# Notebook: a minibinder for succinyl-CoA--3-ketoacid-CoA transferase

Target, succinyl-CoA--3-ketoacid-CoA transferase from Rhodococcus: MSADEAVADIPHGASIGVGGFGTAGVPWALVRALRAQGASGLTVVANNCGVNGAGLALLLHDRRIDRVIASYIGSNEEFARQYMSGEIEVELTPQGTLAERLRAGGAGIAAFFTPTGVGTLVSDGGMAHRYNSAGDVVKASAPKEIRRFGLGGREREYVLEEGIVTDYAFVRAAVADTAGNAIFRASAQNFNPDVAMAGRITVVEAERIVEPGELDPDSVQLSGVFVQRVVEVPDEVVA

Starting binder, the first current lead: HDFDDDDKDKKKKAKKIKRLKKLFEQQLELFEIDFEFYGDDGVDEEFLEEEMEEFKKLLRKFLKEAN

Predicted complex (target, then binder):
């Protein structure tokens, strides 16, 4: 199927997980197709919101995104500008925690306790999620539950984190088969499988599509059971 | 009156600077968490250092615009 066909049914207000770590494993073609399709009021879950003038930054430029859950603002000027002006709601979360929340959501695990973020703004609350037009905080993170566990015989504090599920997920793979089994390039393998697992409708943008049985089963990083749509995009040179 | 407009402008600038400081503190804390909890296994330290430096440049730009 084409990228345009794969995103055609995405409604306004949808939540979308978008793969990528920096520029690695970013589903550029699916994001461009979504931009052309016109959906707005979106919630985006991604490591970052794209790089200058490409990918998710274009959706931000077009004012298609209402809410973001991400780890890094980086050099994305439009993301930072819209956040501080109150145009979008933003939840910033550590990268490892974001990946685990997506994995948990995809596995049907509603919540988990982790030591990551204990004693920081992550656990203590007060992170600004939304500003109003006057620049005042109108939504802030609440304190999260802390609990002690003796995991591995060492008692320490853990903070409660909730799993994430999205209506759609977009990830770029190096190779997929027609059943949706996928292999990712480099650092994308550490994030894209988690994004893909958390989507109710997951679309894989693959550099190459092969027949089932042509992939080494020991190399598959994402089971096709999590994938509903596969799109072949051999070259993604546009950044 | 003219002095009322000046106070409004000062208040708007102060709020912008406060938002910029809060944004910096929040993002810096997340960078520190990623360094401390995932630096050995999860996150490319070189990538994090580059992202932090680019973020600092972005903040300096916005501080200049706020003035």
């Amino acid at each position: 199927m084409s990228a345009d066909e794969a995103v055609a049914d995405i409604p306004h207000g949808a939540s979308i997980g978008v793969g990528g770590f920096g520029t690695a494993g970013v589903p550029w073609a699916l994001v461009r197709a979504l931009r052309a399709q016109g959906a707005s009021g979106l919630t985006v879950v991604a490591n970052n919101c794209g790089v200058n003038g490409a990918g998710l930054a274009l959706l931000l430029h077009d004012r298609r995104i209402d809410r973001v859950i991400a780890s890094y603002i980086g050099s994305n000027e439009e993301f930072a500008r819209q956040y501080m002006s109150g145009e979008i709601e933003v939840e910033l979360t550590p990268q490892g925690t974001l990946a685990e929340r997506l994995r948990a959501g995809g596995a049907g695990i509603a919540a988990f306790f982790t030591p990551t973020g204990v004693g920081t703004l992550v656990s203590d609350g007060g992170m600004a999620h939304r500003y109003n037009s006057a620049g005042d905080v109108v939504k802030a993170s609440a304190p999260k539950e802390i609990r002690r566990f003796g995991l591995g015989g060492r008692e320490r504090e853990y903070v409660l984190e909730e799993g994430i599920v999205t209506d759609y997920a977009f990830v770029r793979a190096a190779v997929a088969d027609t059943a949706g089994n996928a292999i990712f390039r480099a650092s994308a393998q550490n994030f894209n499988p988690d994004v893909a697992m958390a989507g109710r409708i997951t679309v894989v943008e693959a550099e190459r599509i092969v027949e089932p049985g042509e992939l080494d089963p020991d190399s598959v990083q994402l089971s096709g059971v999590f994938v509903q749509r596969v799109v072949e995009v051999p070259d993604e040179v546009v950044a | 009156h003219d002095f009322d407009d000046d106070d409004k402008d000062k208040k708007k600038k102060a709020k912008k600077i406060k938002r910029l400081k809060k944004l910096f503190e929040q993002q810096l804390e997340l960078f520190e968490i990623d360094f401390e909890f995932y630096g050995d296994d999860g996150v490319d330290e070189e990538f994090l250092e580059e992202e932090m430096e680019e973020f600092k440049k972005l903040l300096r730009k916005f501080l200049k615009e706020a003035n």

The structures and binding effects below are plausible, but all are computed and none is measured.

## Step 1: positions 29 and 65

The swaps are E to L at position 29, in the binder's first helix, and E to K at position 65, in its second. Together they are predicted to leave binding about unchanged, so the current lead stays. E29 lies against the target's T120 and L121 and hydrogen-bonds to the backbone of L121; L29 keeps the packing but loses that bond. E65 pairs with the target's R81, whereas K65 pairs with E77. Neighboring target residues of opposite charge probably let either sign find a partner here.

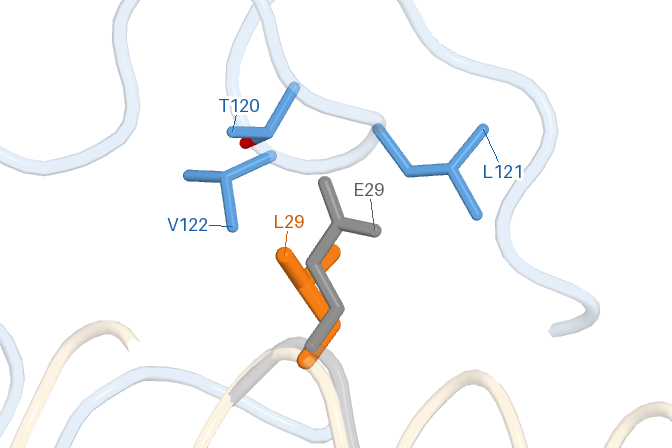
Close-up of E to L at position 29, old side chain gray and new one orange, with the target's T120, L121 and V122 in blue. Here and below, any dashes link polar atoms that lie close in one sampled model; the text follows the consensus of the predictions, so the two can differ.

## Step 2: positions 23 and 51

This step combines L to E at position 23, on helix 1, with E to M at position 51, on helix 2. The pair is a far poorer predicted binder than the current lead, which stays. L23 nestles among the target's I73, Y83 and M84, and E23 keeps only Y83. M51, by contrast, gains packing on the target's Y72 and a hydrogen bond to it from the binder's own backbone. The likeliest reason for the drop is a charged side chain placed in a largely nonpolar pocket, though the two swaps are not tested apart.

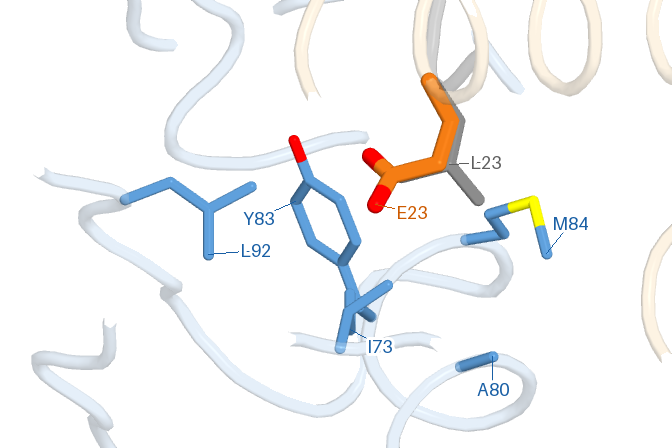
Close-up of L to E at position 23, with the target's I73, A80, Y83, M84 and L92.

## Step 3: positions 38 and 55

Two aromatic residues change: Y to Q at position 38, at the end of helix 1, and F to T at position 55, in helix 2. The double swap is computed to be unfavorable, and the current lead is kept. Y38 rests on the target's G96 and T116 and hydrogen-bonds to T116; Q38 holds no lasting contact. F55 sits against the target's I73, which T55 only grazes. Both swaps give up a broad aromatic ring for a smaller polar group, which may explain the loss, but their shares are unknown.

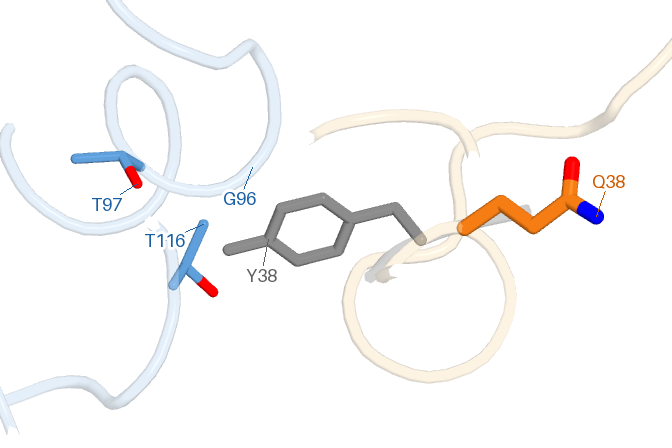
Close-up of Y to Q at position 38, with the target's G96, T97 and T116.

## Step 4: positions 33 and 55

Here I becomes T at position 33, on helix 1, and F becomes V at position 55, on helix 2. Binding is predicted to be impaired, so the current lead does not change. I33 covers the target's P94 and T120, while T33 reaches only P94. V55 loses F55's packing on I73 and just brushes G74. Elsewhere, the binder's D34 trades its bond to the target's Y72 for one to the backbone of G96. Less nonpolar surface at both positions is a reasonable inference for the decline.

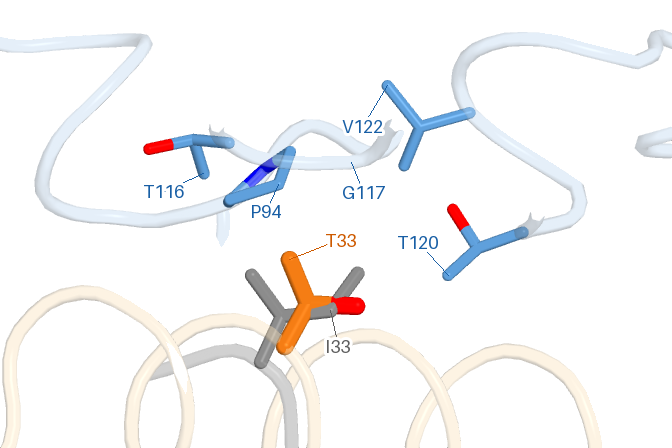
Close-up of I to T at position 33, with the target's P94, T116, G117, T120 and V122.

## Step 5: positions 12 and 30

The swaps are K to A at position 12 and L to I at position 30, both on helix 1. This is a better predicted binder, and it becomes the current lead. The contacts do not clearly say why. Position 12 touches nothing on the target before or after, and I30 rests on the same L92, T93 and P94 as L30 did. Further away, the binder's E54 gains contacts with the target's G74 and S75, while K22 loses its packing on A128.

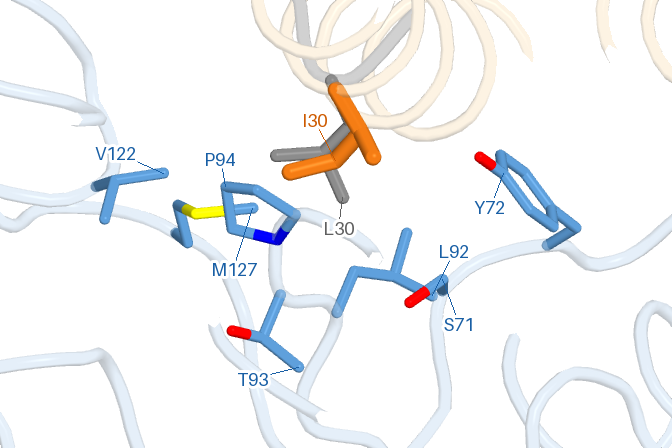
Close-up of L to I at position 30, with the target's S71, Y72, L92, T93, P94, V122 and M127.

## Step 6: positions 44 and 62

Next come D to M at position 44 and F to L at position 62, both in helix 2. The pair is predicted to improve binding over the current lead and replaces it. D44 has no target contact, but M44 settles against the target's F21. At position 62, F packs against E77, A80, R81 and M84, and the smaller L only skims them. The new nonpolar contact at F21 may outweigh that thinning, although no variant separates the two swaps.

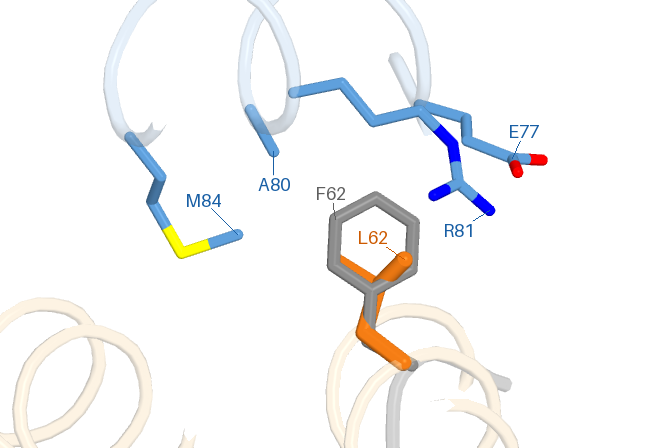
Close-up of F to L at position 62, with the target's E77, A80, R81 and M84.

## Step 7: positions 37 and 65

F to Y at position 37, near the end of helix 1, is joined by E to Q at position 65, in helix 2. The result is predicted to bind about as well as the current lead, which stays. F37 lies on the target's G96; Y37 also reaches T116 and hydrogen-bonds to E100. E65 pairs with the target's R81 but sits near the like-charged E77, and the neutral Q65 merely grazes E77. The new hydrogen bond may offset the lost salt bridge.

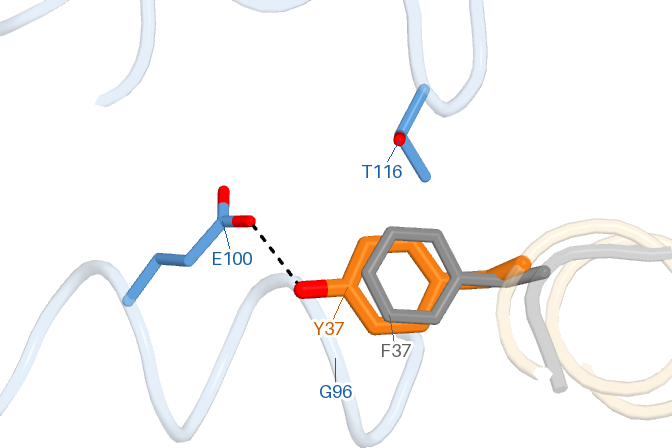
Close-up of F to Y at position 37, with the target's G96, E100 and T116.

## Step 8: positions 19 and 50

The swaps are R to A at position 19, on helix 1, and E to Q at position 50, on helix 2. No real change in binding is predicted, and the current lead remains. R19 hydrogen-bonds to the backbone of the target's M84 and packs on M84, Y131 and G135. A19 still touches M84 and Y131 but loses the rest. Position 50 is clear of the target throughout. The packing that remains may be enough in this setting.

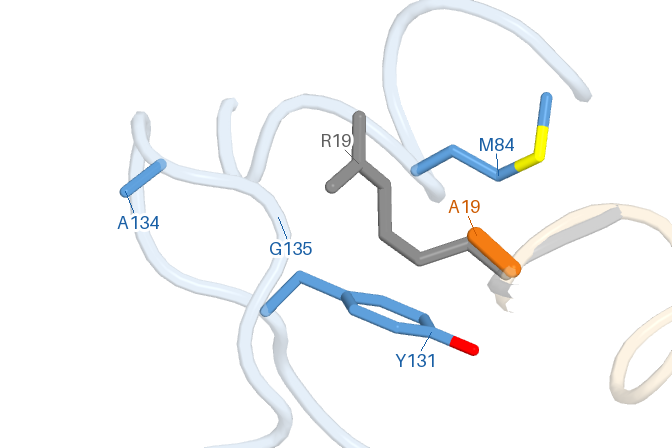
Close-up of R to A at position 19, with the target's M84, Y131, A134 and G135.

## Step 9: positions 35 and 38

Helix 1 takes both swaps, F to L at position 35 and Y to F at position 38. They are computed to be neutral overall, so the current lead holds. Position 35 has no target contact in either form. Y38 packs on the target's Q95 and hydrogen-bonds to the backbone of G96; F38 gives up the bond and packs on both residues. Keeping the aromatic ring probably preserves most of what matters at position 38.

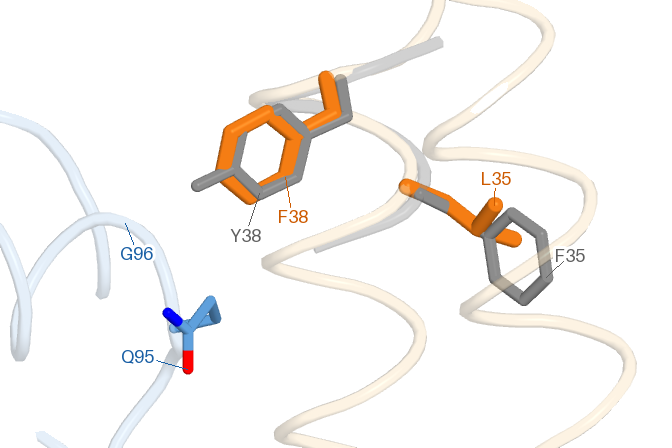
Close-up of Y to F at position 38 and F to L at position 35, with the target's Q95 and G96.

## Step 10: positions 37 and 47

F to Y at position 37 returns, now with F to A at position 47, at the start of helix 2. The design is predicted to match the current lead, which is retained. Y37 keeps its packing on the target's G96 and again hydrogen-bonds to E100. F47 lies across F21, G22 and Y72, and A47 touches none of them. The polar gain at position 37 may help to cover the large loss of packing at 47, but the pairing cannot settle that.

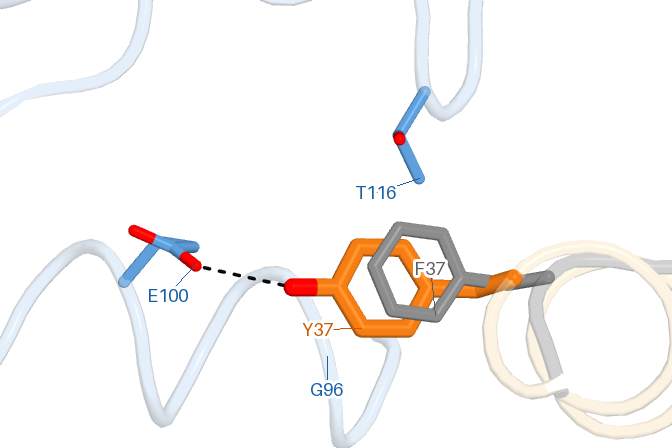
Close-up of F to Y at position 37, with the target's G96, E100 and T116.

## Step 11: positions 25 and 29

Two acidic residues on helix 1 turn basic: E to K at position 25 and E to K at position 29. Predicted binding stays level, and so does the current lead. E25 packs on the target's L121, and K25 leaves it. K29 keeps E29's packing on T120 and L121 but not its hydrogen bond to the backbone of L121. As with L29 earlier, the retained packing may matter more than charge at position 29.

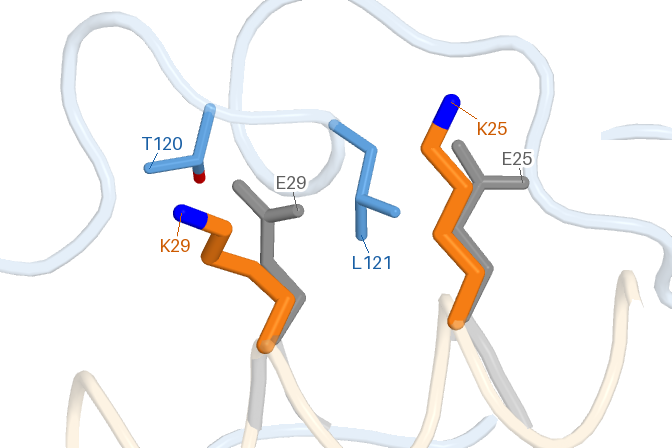
Close-up of E to K at positions 29 and 25, with the target's T120 and L121.

## Step 12: positions 27 and 62

Q to D at position 27, on helix 1, is paired with L to P at position 62, within helix 2. This is a far poorer predicted binder, and the current lead stays. D27 remains engaged, packing on the target's Y72 and I73 and hydrogen-bonding to the backbones of I73 and G74. P62 loses even L62's light touch on E77, A80, R81 and M84. Proline disrupts helices, so position 62 is the likelier source of the damage, though this is not isolated.

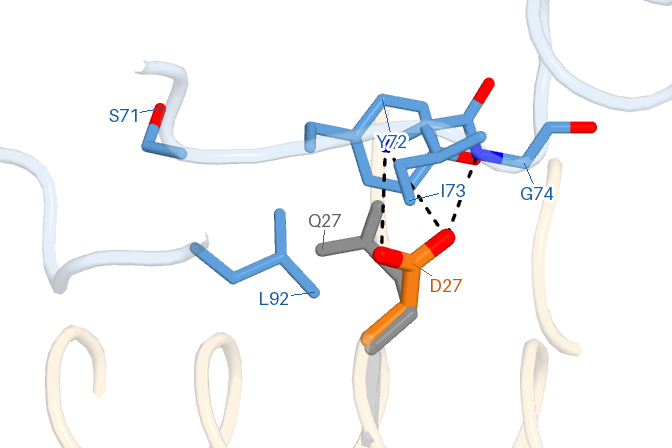
Close-up of Q to D at position 27, with the target's S71, Y72, I73, G74 and L92.

## Step 13: positions 30 and 55

I to F at position 30, on helix 1, accompanies F to V at position 55, on helix 2. The pair is predicted to be on a par with the current lead, which is kept. F30 retains the target's L92, T93 and P94 and adds V122 and M127. V55 still packs on I73 but loses G74. Nearby, the binder's K22 and Q26 lose hydrogen bonds to the target's G126 backbone and Y83. The larger ring's extra packing may balance these losses.

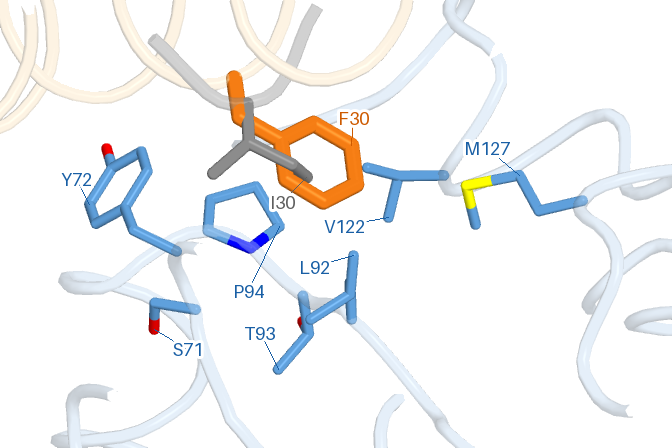
Close-up of I to F at position 30, with the target's S71, Y72, L92, T93, P94, V122 and M127.

## Step 14: positions 27 and 38

Both swaps fall on helix 1: Q to S at position 27 and Y to F at position 38. The outcome is computed to be about even, and the current lead stands. Q27 hydrogen-bonds to the backbones of the target's S71 and I73; the shorter S27 only grazes I73 and L92. F38 again exchanges a bond to the G96 backbone for packing on G96. The lost hydrogen bonds would suggest a decline, and the contacts do not explain its absence.

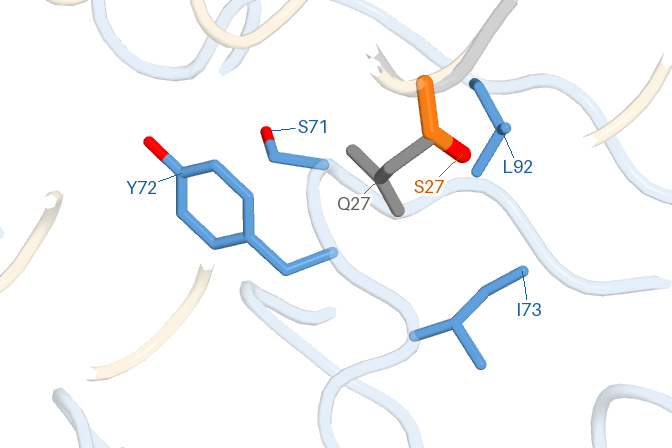
Close-up of Q to S at position 27, with the target's S71, Y72, I73 and L92.

## Step 15: positions 26 and 54

The swaps are Q to L at position 26, on helix 1, and E to N at position 54, on helix 2. Binding is predicted to hold steady, with no new current lead. Q26 hydrogen-bonds to the target's Y83 and to the backbone of A128, and packs on M127. L26 drops both bonds, keeps M127 and adds L92. N54 skims G74 and S75 just as E54 does. Added nonpolar contact may compensate for the missing hydrogen bonds.

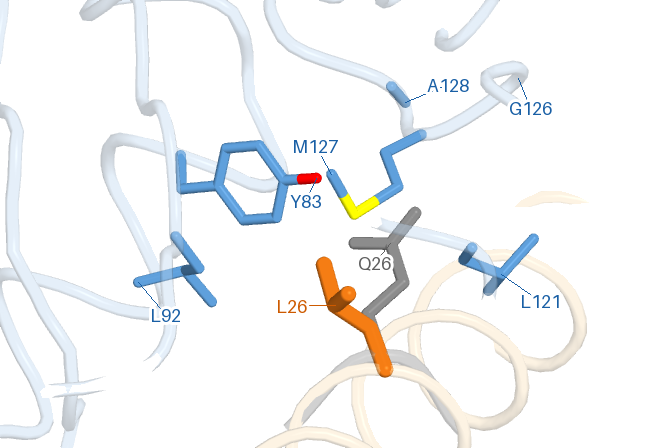
Close-up of Q to L at position 26, with the target's Y83, L92, L121, G126, M127 and A128.

## Step 16: positions 19 and 27

R to A at position 19 and Q to S at position 27 now meet on helix 1. Together they are predicted to impair binding, so the current lead stays in place. A19 keeps the target's M84 and Y131 but loses the hydrogen bond to the M84 backbone and the packing on G135. S27 loses its bonds to the backbones of S71 and I73. Each swap is tolerated with a different partner in earlier steps, so the losses may add up here.

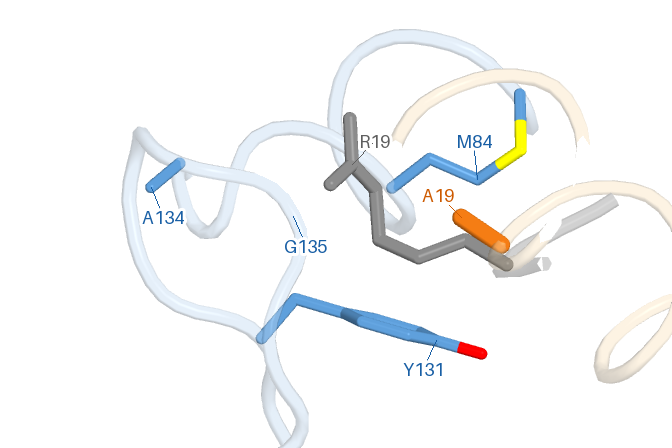
Close-up of R to A at position 19, with the target's M84, Y131, A134 and G135.

## Step 17: positions 20 and 54

This step has L to H at position 20, on helix 1, and E to K at position 54, on helix 2. It is predicted to be neither better nor worse than the current lead, which remains. H20 packs on the target's M84, as L20 does. K54 rests on G74, where E54 only brushes G74 and S75. With the main contact at position 20 intact, little change is unsurprising.

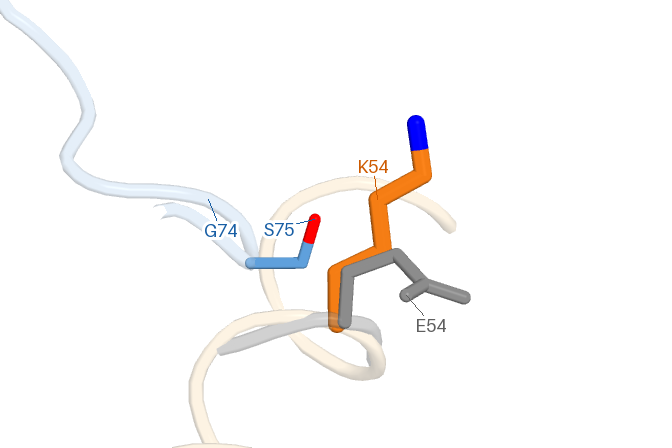
Close-up of E to K at position 54, with the target's G74 and S75.

## Step 18: positions 34 and 51

D to M at position 34, on helix 1, is combined with E to S at position 51, on helix 2. The pair is computed to be unfavorable, and the current lead is unchanged. D34 hydrogen-bonds to the target's Y72 and to the backbone of Q95 while packing on P94 and Q95; M34 keeps only the packing. S51 gains packing on Y72. Methionine cannot replace aspartate's hydrogen bonds, which probably contributes to the loss.

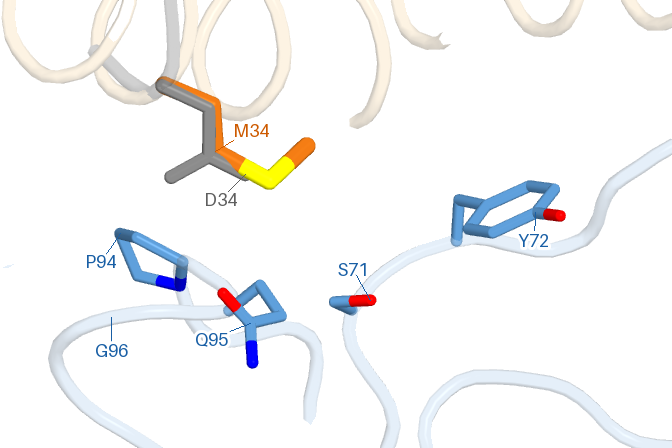
Close-up of D to M at position 34, with the target's S71, Y72, P94, Q95 and G96.

## The final design

The overall best is the lead from step 6, carrying K12A, L30I, D44M and F62L. It is predicted to bind far better than the starting design.

Final binder: HDFDDDDKDKKAKAKKIKRLKKLFEQQLEIFEIDFEFYGDDGVMEEFLEEEMEEFKKLLRKLLKEAN

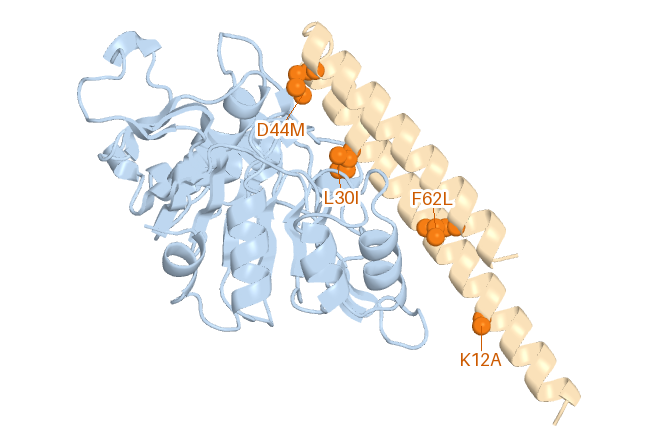
The whole final complex, target pale blue and binder pale orange, with the side chains that differ from the start as orange spheres.

## What this target wants from a binder

The predictions favor a helix 1 with a nonpolar face. Position 23 sits among the target's I73 and Y83 and appears to need a nonpolar side chain; a glutamate there coincides with one of the largest predicted losses. Position 30 suits isoleucine against L92, T93 and P94, and phenylalanine also seems tolerated. Isoleucine at 33 looks preferable to threonine, since valine at 55, its partner in that poorer design, is neutral in another pairing.

Toward the end of helix 1, position 38 favors an aromatic ring beside Q95 and G96, with or without the hydroxyl. Aspartate at 34 is worth keeping for its hydrogen bonds to Y72 and the Q95 backbone, though the evidence against methionine comes from a double swap.

On helix 2, a nonpolar residue at 44 can meet the target's F21, and leucine serves at 62. These arrive together, so their separate value is unknown. Proline at 62 is best avoided, as it would interrupt the helix.

Other positions look forgiving. Position 29 accepts glutamate, leucine or lysine, and position 65 accepts either charge or none in the pairings tried. Arginine at 19 and glutamine at 27 can each be trimmed alongside some partners, but trimming both together is predicted to cost binding. Good contacts are therefore worth spending sparingly, and a swap that looks neutral once may not stay so in combination.